Student: The target is an unannotated protein from a freshwater metagenome: MAANAETAWGLRHVNLRYFNVAGAGWDDLADTQVLNLIPIVFEAINQNKKPKVYGADYNTPDGSCIRDYVHVLDLAEAHIQALDYLDVNQRQFNTFNVGTGTGSSVLEVIHQIQKTTGIDFEYEVVAGRAGDPARLISDASRIEATMGWKAKNSLVEIVESAWKALS

The starting minibinder is: MSEIIIKYKGKRYRIIFHPPVEVDDLEDLNDPREVSDDAPPTVVEINQVTIELLTDDDEEKEKQ

A model of the two together, with the target as the first chain:
């Protein structure tokens, strides 16, 4: 029985997979690692530089790429749900996508930053990057059905928390 | 790759932060491919974290 081997050796773990983590939940978490769109835009503004939009000719409503941005606090909650899930005796899955299941375009993110900060900065559209898909959105139906987890924070809350962490 | 050990509800867990992984099995992704003969294969990098429940044997090996 293949299931017995997986129960004994492989079912003691859960894999969480996600694309874009954004926002801030802890004032002291100043992870300056290479980043997501939002911190890059804030850094450009701080340096009096125009943030760059890589491509505006994608097959999307406004031409810019669409990505799934999940709030860091929602991701943290997914980790807590995964810990509780590991305490369940019968587990069907061990790998889950985490995300909102909806998307925001690069331009929507930029416009939200302008709105939240009140800073009417300009941006520069440049050539798109090779290999960038027009849309990359997480299907989180499995984690919702299995653990009851669903992202609760919107783009507004992501940008607001990121802005507050910088101020 | 980095990891931390946590205690949660009386049990210990290893949380492993992997380097981004390449996936070409995107059945769980809602990624509409571009309608182009030159569209690249659907291989994307994705962040992955593994949460592993530790057993007594694993705890013995942690005596460093």
């Amino acid at each position: 029985m293949a299931a017995n081997a997986e129960t004994a050796w492989g079912l003691r773990h859960v894999n969480l997979r996600y694309f874009n983590v954004a926002g801030a939940g802890w004032d002291d978490l100043a992870d300056t690692q290479v980043l997501n769109l939002i911190p890059i835009v804030f850094e450009a503004i701080n340096q009096n530089k125009k943030p760059k939009v890589y491509g505006a000719d994608y097959n999307t409503p406004d031409g810019s790429c669409i990505r799934d941005y999940v709030h860091v606090l929602d991701l943290a909650e997914a980790h807590i749900q995964a810990l509780d899930y590991l305490d369940v005796n019968q587990r069907q899955f061990n790998t889950f996508n985490v995300g909102t299941g909806t998307g925001s375009s690069v331009l929507e993110v930029i416009h939200q930053i302008q709105k939240t900060t009140g800073i009417d900065f300009e941006y520069e559209v440049v050539a798109g990057r090779a290999g960038d898909p027009a849309r990359l959105i997480s299907d989180a139906s499995r984690i919702e059905a299995t653990m009851g987890w669903k992202a609760k924070n919107s783009l507004v809350e992501i940008v607001e928390s990121a802005w507050k962490a910088l101020s | 790759m980095s990891e931390i050990i946590i205690k949660y509800k009386g049990k210990r867990y290893r949380i492993i932060f992997h380097p981004p992984v390449e996936v070409d099995d995107l059945e769980d992704l809602n990624d509409p491919r571009e309608v182009s003969d030159d569209a690249p294969p659907t291989v994307v990098e994705i962040n992955q974290v593994t949460i592993e429940l530790l057993t007594d044997d694993d705890e013995e090996k942690e005596k460093q």

Tutor: Every structure and binding effect here is a computed prediction, not a measurement.

Student: First comes Y8Q/K9S/E34P/N47S. Binder Y8 packs on target L83 and D84, K9 salt-bridges D84, E34 grazes D132 and A134, and N47 hydrogen-bonds to the backbone of Y18 and F19. Does this cost any binding?

Tutor: Yes, predicted binding falls. Q8 hardly reaches the target helix, S9 and P34 make no steady contact, and S47 keeps its backbone pairing but loses the bond to F19. These losses probably add up.

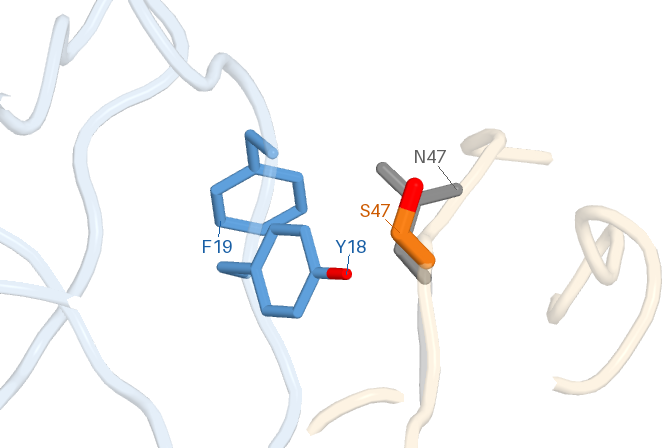
N47S beside target Y18 and F19, with the old side chain gray, the new one orange and target residues blue. Throughout, dashed lines are the polar contacts of just the one model drawn; the text goes by what most predictions agree on, which may be fewer bonds.

Student: Binder L29 packs on target F19, E34 grazes the target, and E52 salt-bridges R12. With L29F/E34A/E52N, would the binder hold more firmly?

Tutor: No, about as firmly, in the model. The pose shifts, F29 leaves F19 and N52 loses the salt bridge, while A34 packs on target R135. Neither lost contact seems essential.

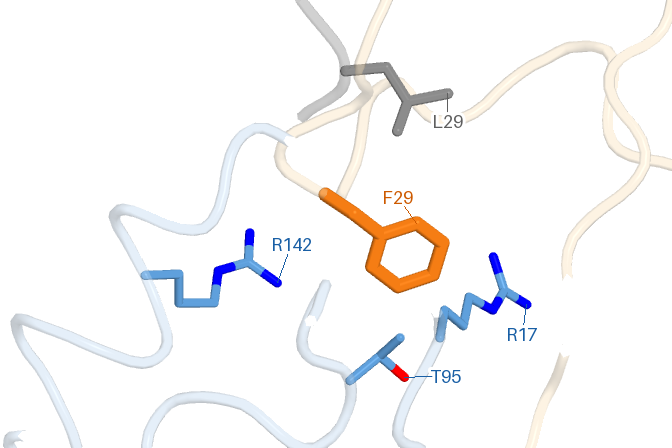
L29F with target R17, T95 and R142, the old binder overlaid on the new pose.

Student: What's the verdict on L29V/V49A? Binder L29 rests on target F19, and V49 packs on Y18 while pairing with the L16 backbone.

Tutor: Neutral, with predicted binding unchanged. V29 packs on target F19 and L136. A49 loses Y18 but keeps the backbone pairing, which may matter more.

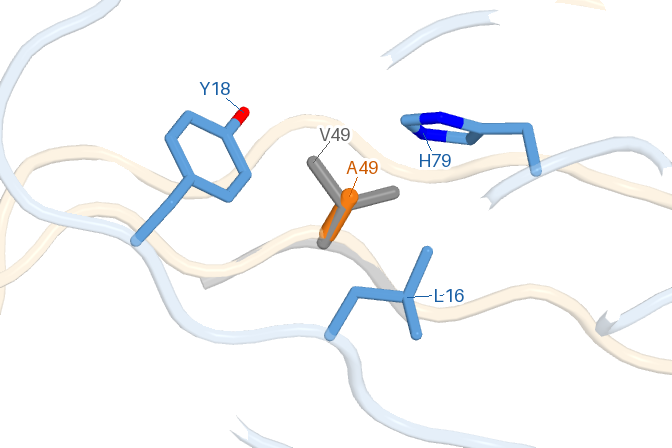
V49A with target L16, Y18 and H79.

Student: Binder Y13 covers target L83 and L86, I46 packs on R17, Y18 and F19, and L53 bonds to R12 through its backbone. Is there a cost to Y13L/I46L/L53V?

Tutor: Yes, a large predicted loss. L13 no longer reaches L86, L46 loses Y18, and V53 bonds less extensively to R12, though it picks up L86. Side-chain shape may matter along the binder's pairing strand, but no single change is isolated.

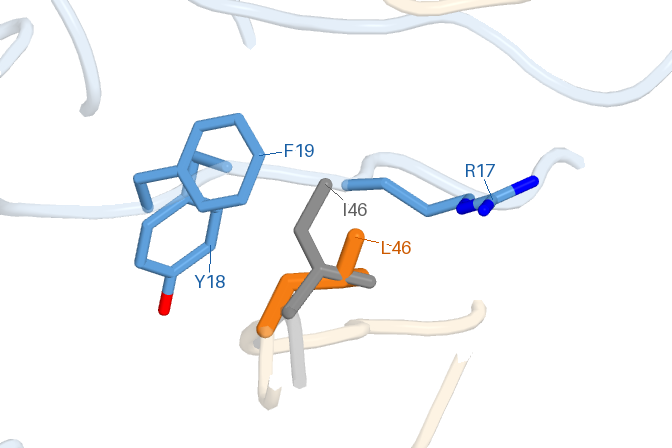
I46L with target R17, Y18 and F19.

Student: Would N30L/I46Q/T50Y/I51Y tighten the hold? Binder N30 brushes target I137, I46 lies on R17 to F19, and T50 hydrogen-bonds to N15. I51 pairs with V14 and packs on H79, L83 and L86.

Tutor: No, the predicted hold is far weaker, with no reliable placement of the binder. A polar residue at 46 and bulky rings at 50 and 51 could each disturb the strand's fit.

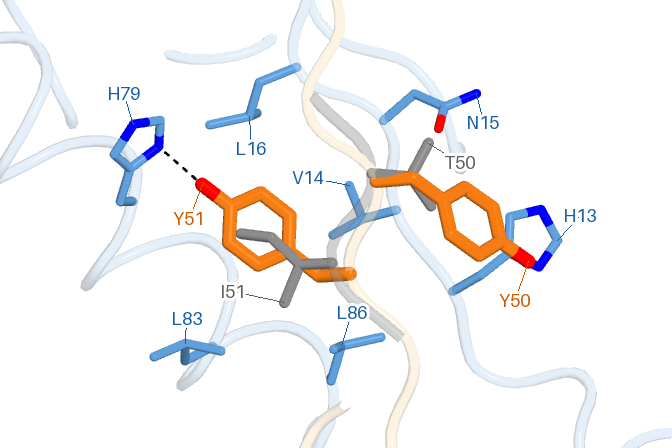
I51Y and T50Y with target H13 to L16, H79, L83 and L86.

Student: How do you judge P32N/T55D? Binder P32 has no steady contact, and T55 just grazes target R12.

Tutor: Neutral; computed binding stays level. N32 only brushes target I137 and S138, and D55 still grazes R12, so there is apparently little to gain or lose.

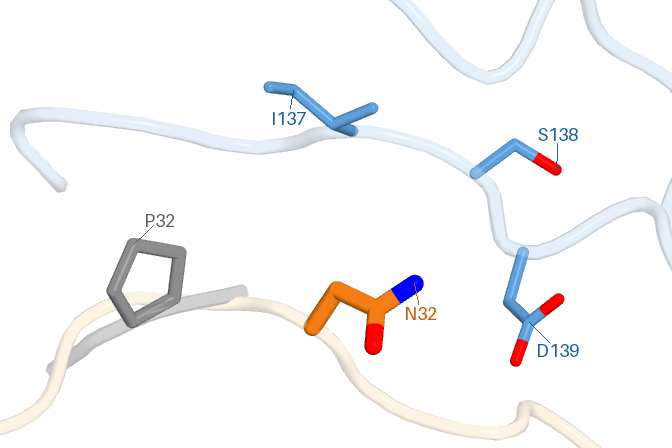
P32N with target I137, S138 and D139, the old binder overlaid on the new pose.

Student: Do we give anything up with E34K/I51R/L54G? Binder E34 and L54 have little or no contact, while I51 sits against target H79, L83 and L86.

Tutor: Yes, predicted binding drops sharply, and the model finds no convincing pose. Arginine probably suits that largely hydrophobic patch poorly, though glycine could also loosen the strand's end.

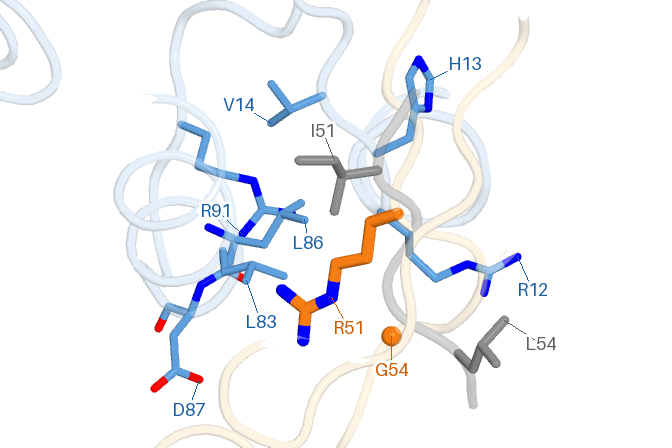
I51R and L54G near target R12, V14, L83 and L86, the variant overlaid on the earlier pose.

Student: Binder D28 salt-bridges target R142, Q48 hydrogen-bonds to R17, V49 packs on Y18, and E52 salt-bridges R12. Would D28E/Q48L/V49T/E52K hold more firmly?

Tutor: Yes, more firmly by prediction, so this becomes the best design so far and its changes carry forward. E28 keeps its bridge, L48 packs on target N15, and K52 gives up R12. T49 adds hydrogen bonds to Y18 and H79. A hydroxyl on a valine-sized side chain plausibly suits those polar rings, though the credit is shared.

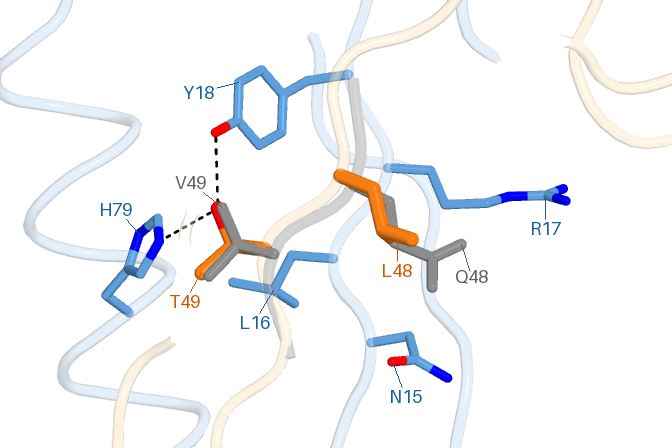
V49T and Q48L with target N15 to Y18 and H79.

Student: And the verdict on Y8D/E34H/D38F/I51W? Binder Y8 now packs on target I80, L83 and D84, E34 on R135 and I137, and I51 on H79 and L86. D38 grazes N59.

Tutor: Strongly unfavourable: predicted binding is much weaker and the pose is uncertain. D8 would put an acid beside target D84, and tryptophan may be too large at 51.

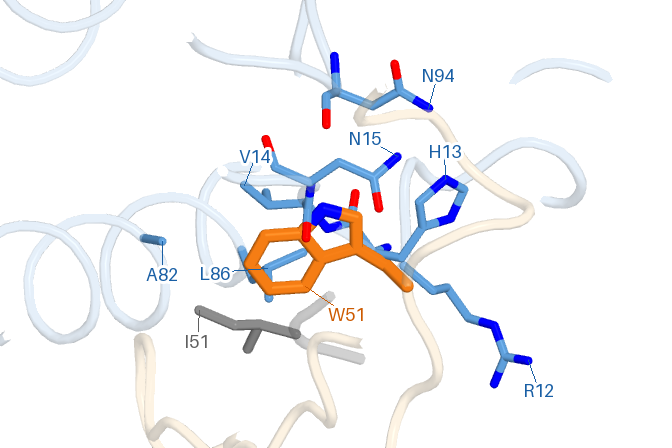
I51W near target V14, A82 and L86, the variant overlaid on the earlier pose.

Student: Does V23F/I46T/N47A/I51S cost anything? Binder V23 grazes target R17, I46 packs on R17 and F19, N47 bonds to Y18 and F19, and I51 meets H79 and L86.

Tutor: Yes, a great deal in the prediction, with no dependable pose. Shrinking these strand residues likely strips away both hydrophobic packing and the asparagine's hydrogen bonding.

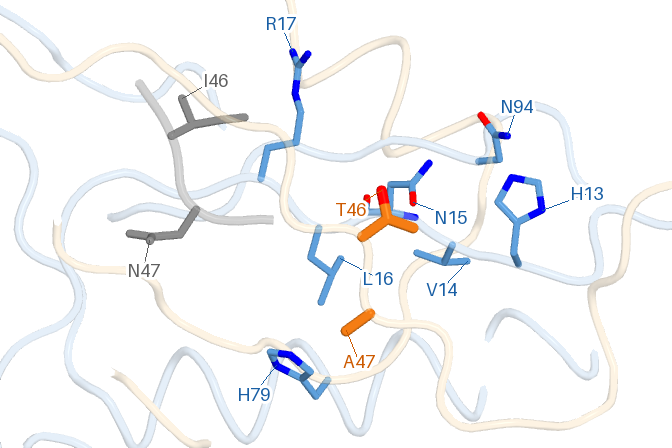
I46T and N47A near target H13 to R17 and H79, the variant overlaid on the earlier pose.

Student: Binder I15 brushes target H79, N30 and D31 bond to the I137 backbone, and L48 packs on N15. Would I15E/N30Y/D31E/L48Q grip better?

Tutor: No, the modelled grip weakens. E15 bonds to target H79 and Q48 regains R17, but Y30 and E31 lose their bonds to I137. Loosening that loop contact may outweigh the gains.

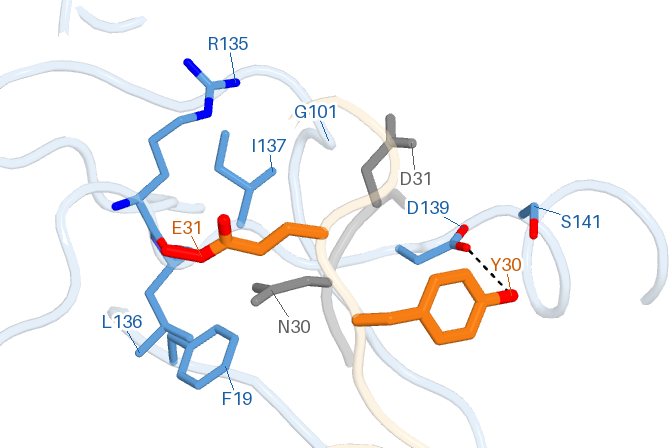
N30Y and D31E with target F19, R135, L136, I137 and D139.

Student: Where does Y13F/L48F/I51W land? Binder Y13 packs on target L83 and L86, L48 on N15, and I51 on H79 and L86.

Tutor: Far behind in predicted binding, with no trustworthy pose. Y13F removes only a hydroxyl, so the added bulk at 48 or 51 is the likelier cause.

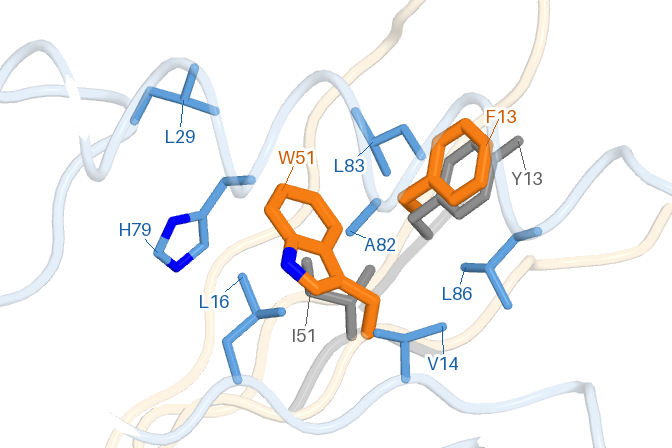
I51W and Y13F with target V14, L16, H79, L83 and L86.

Student: Is binding lost with Y13F/E34K/S36R/D58E? Binder Y13 covers target L83 and L86, E34 packs on R135 and I137, S36 has no steady partner, and D58 salt-bridges R12.

Tutor: No, predicted binding holds. F13 covers both leucines, K34 keeps I137, R36 stays free and E58 preserves the bridge. The hydroxyl at 13 looks dispensable.

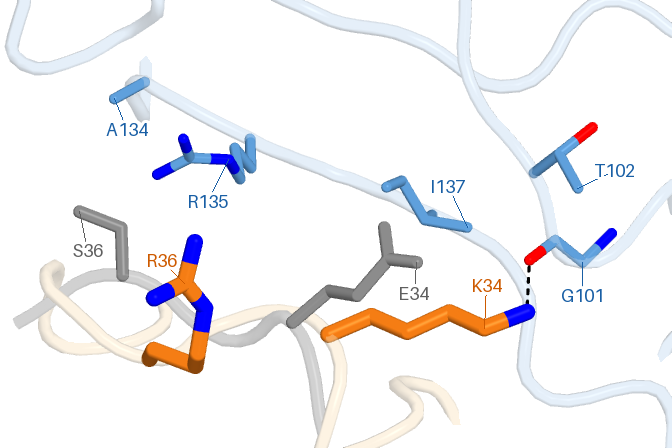
E34K and S36R with target A134, R135 and I137.

Student: Binder S2 makes no steady contact, P32 grazes target D139, and E34 packs on R135 and I137. Would S2K/P32L/E34G give a firmer hold?

Tutor: Yes, a firmer predicted hold, making this the best design so far. K2 stays free. L32 packs on target R17 and bonds through its backbone to N97 and D139, while G34 pairs with the I137 backbone. Binder D31 now salt-bridges target R17 and R142. Replacing proline frees a backbone NH and glycine adds flexibility, which together may let this segment reseat.

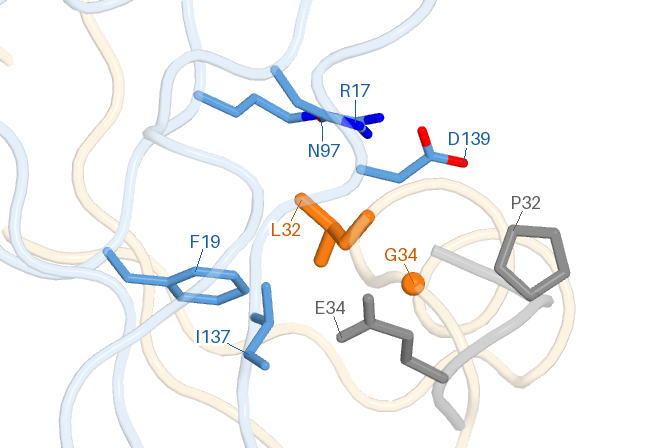
P32L and E34G with target R17, F19, N97, I137 and D139, the old binder overlaid on the new pose.

Student: What's the verdict on R33A/T49Y? Binder R33 skims target L136 to D139, and T49 hydrogen-bonds to Y18 and H79.

Tutor: Unfavourable, with weaker predicted binding. A33 packs on target F19. Y49 loses the hydrogen bond to H79 but keeps Y18 and reaches target L29. The ring may fit less comfortably, although the contacts don't clearly explain the drop.

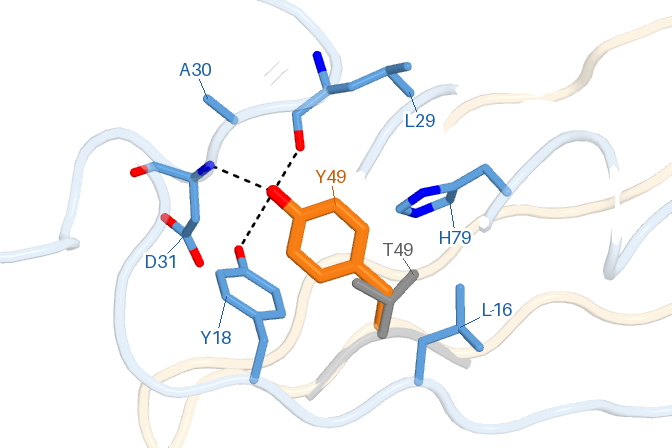
T49Y with target L16, Y18, L29 and H79.

Student: Does E28K/L32F/D38E/L48F carry a cost? Binder E28 now salt-bridges target R17, L32 touches R17, N97 and D139, D38 is free, and L48 packs on N15.

Tutor: Yes, computed binding declines. K28 loses the bridge, and F32 packs on target F19 and N97 without the backbone bonds. E38 only grazes the target, and F48 adds R17. The charge reversal and lost bonds probably outweigh the new packing.

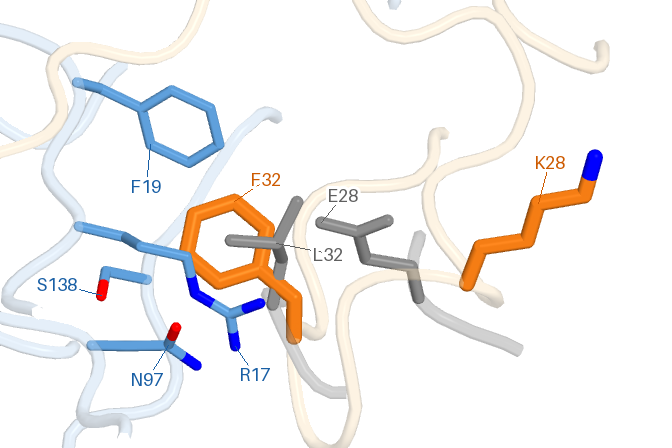
L32F and E28K with target R17, F19, N97 and S138.

Student: Binder Y13 lies on target L83 and L86, and K52 on H13. Would Y13V/K52F hold tighter?

Tutor: No, the predicted hold is about the same. V13 keeps only L83, and F52 still packs on target H13. A ring at 13 seems unnecessary, so the earlier loss with Y13L may owe more to its companion changes.

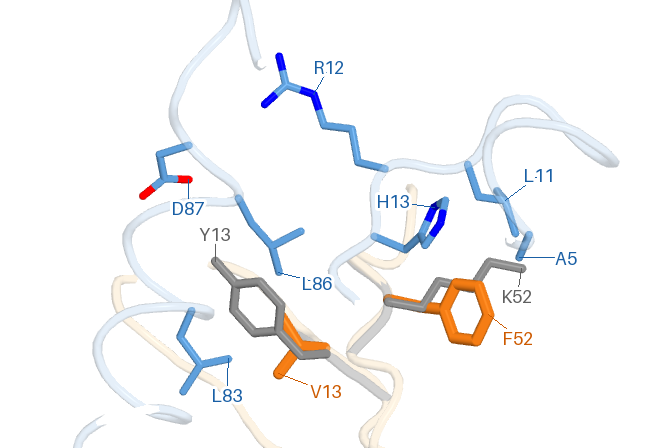
K52F and Y13V with target R12, H13, L83 and L86.

Student: How does D31T/N47V/I51W fare? Binder D31 bridges target R17 and R142, N47 bonds to Y18 and F19, and I51 packs on H79 and L86.

Tutor: Predicted binding is far weaker. The pose shifts, T31 trades salt bridges for hydrogen bonds, and V47 loses F19. W51 bonds to target H79, but binder L32 loses its hold on R17, N97 and D139. The bulkier ring may displace the binder, though the lost charge could matter as much.

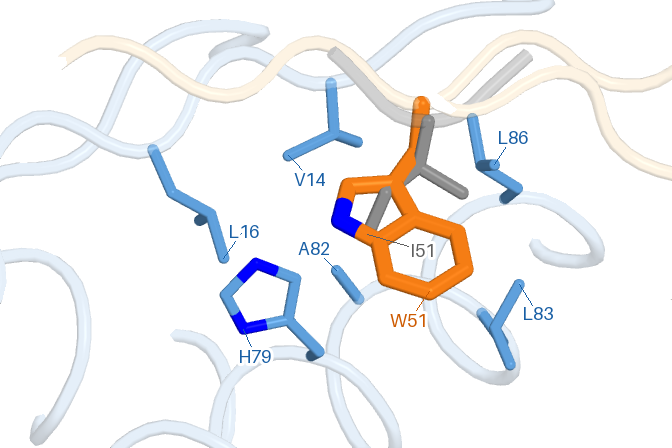
I51W with target V14, L16, H79, A82, L83 and L86.

Student: Would V23I/R33L cost us binding? Binder V23 has no steady contact, and R33 skims target L136 to D139.

Tutor: No, it gains predicted binding. I23 stays off the target, while L33 and binder L32 both pack on target F19. Binder F17 also reaches target L29. Leucine plausibly covers the F19 ring well, but alanine touched it too, in a variant that fared worse, and V23I may help indirectly.

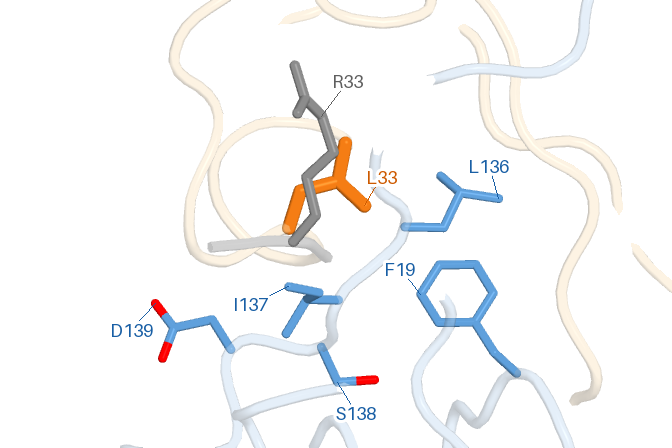
R33L with target F19 and L136 to D139.

Student: Which design is best overall?

Tutor: That variant, predicted to bind far better than the start, with a confidently modelled interface: MKEIIIKYKGKRYRIIFHPPVEIDDLEELNDLLGVSDDAPPTVVEINLTTIKLLTDDDEEKEKQ

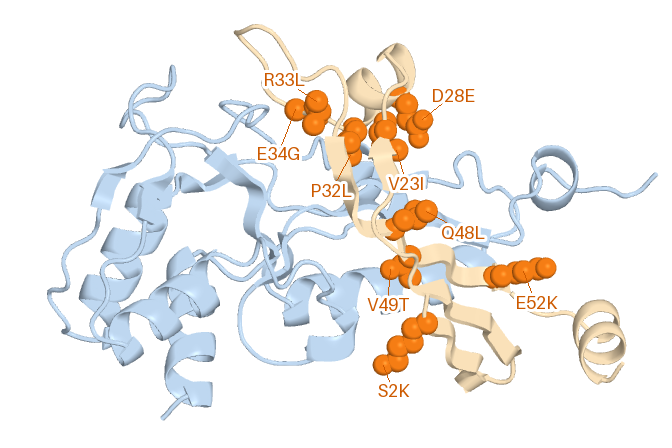
The final complex, with the target pale blue, the binder pale orange and side chains that differ from the start as orange spheres.

Student: So what does this target want from a binder?

Tutor: The predictions favor a binder strand that pairs through residues 47, 49, 51 and 53 with target Y18, L16, V14 and R12. Along it, they favor isoleucine at 46 and 51, asparagine at 47, and a small hydrogen-bonding threonine at 49. Binder Y8 and a hydrophobic residue at 13 cover the target helix around L83, with K9 and K11 meeting target D84 and D87.

They also favor acids at binder 28 and 31 facing target R17 and R142, leucines at 32 and 33 over F19, and glycine at 34 beside I137. Position 52 is forgiving.

Avoid replacing binder I46 or I51, since every such variant is predicted to bind far worse, and be wary of lysine at 28 or large rings at 32 and 49. These changes all come in combinations, so each preference is an inference.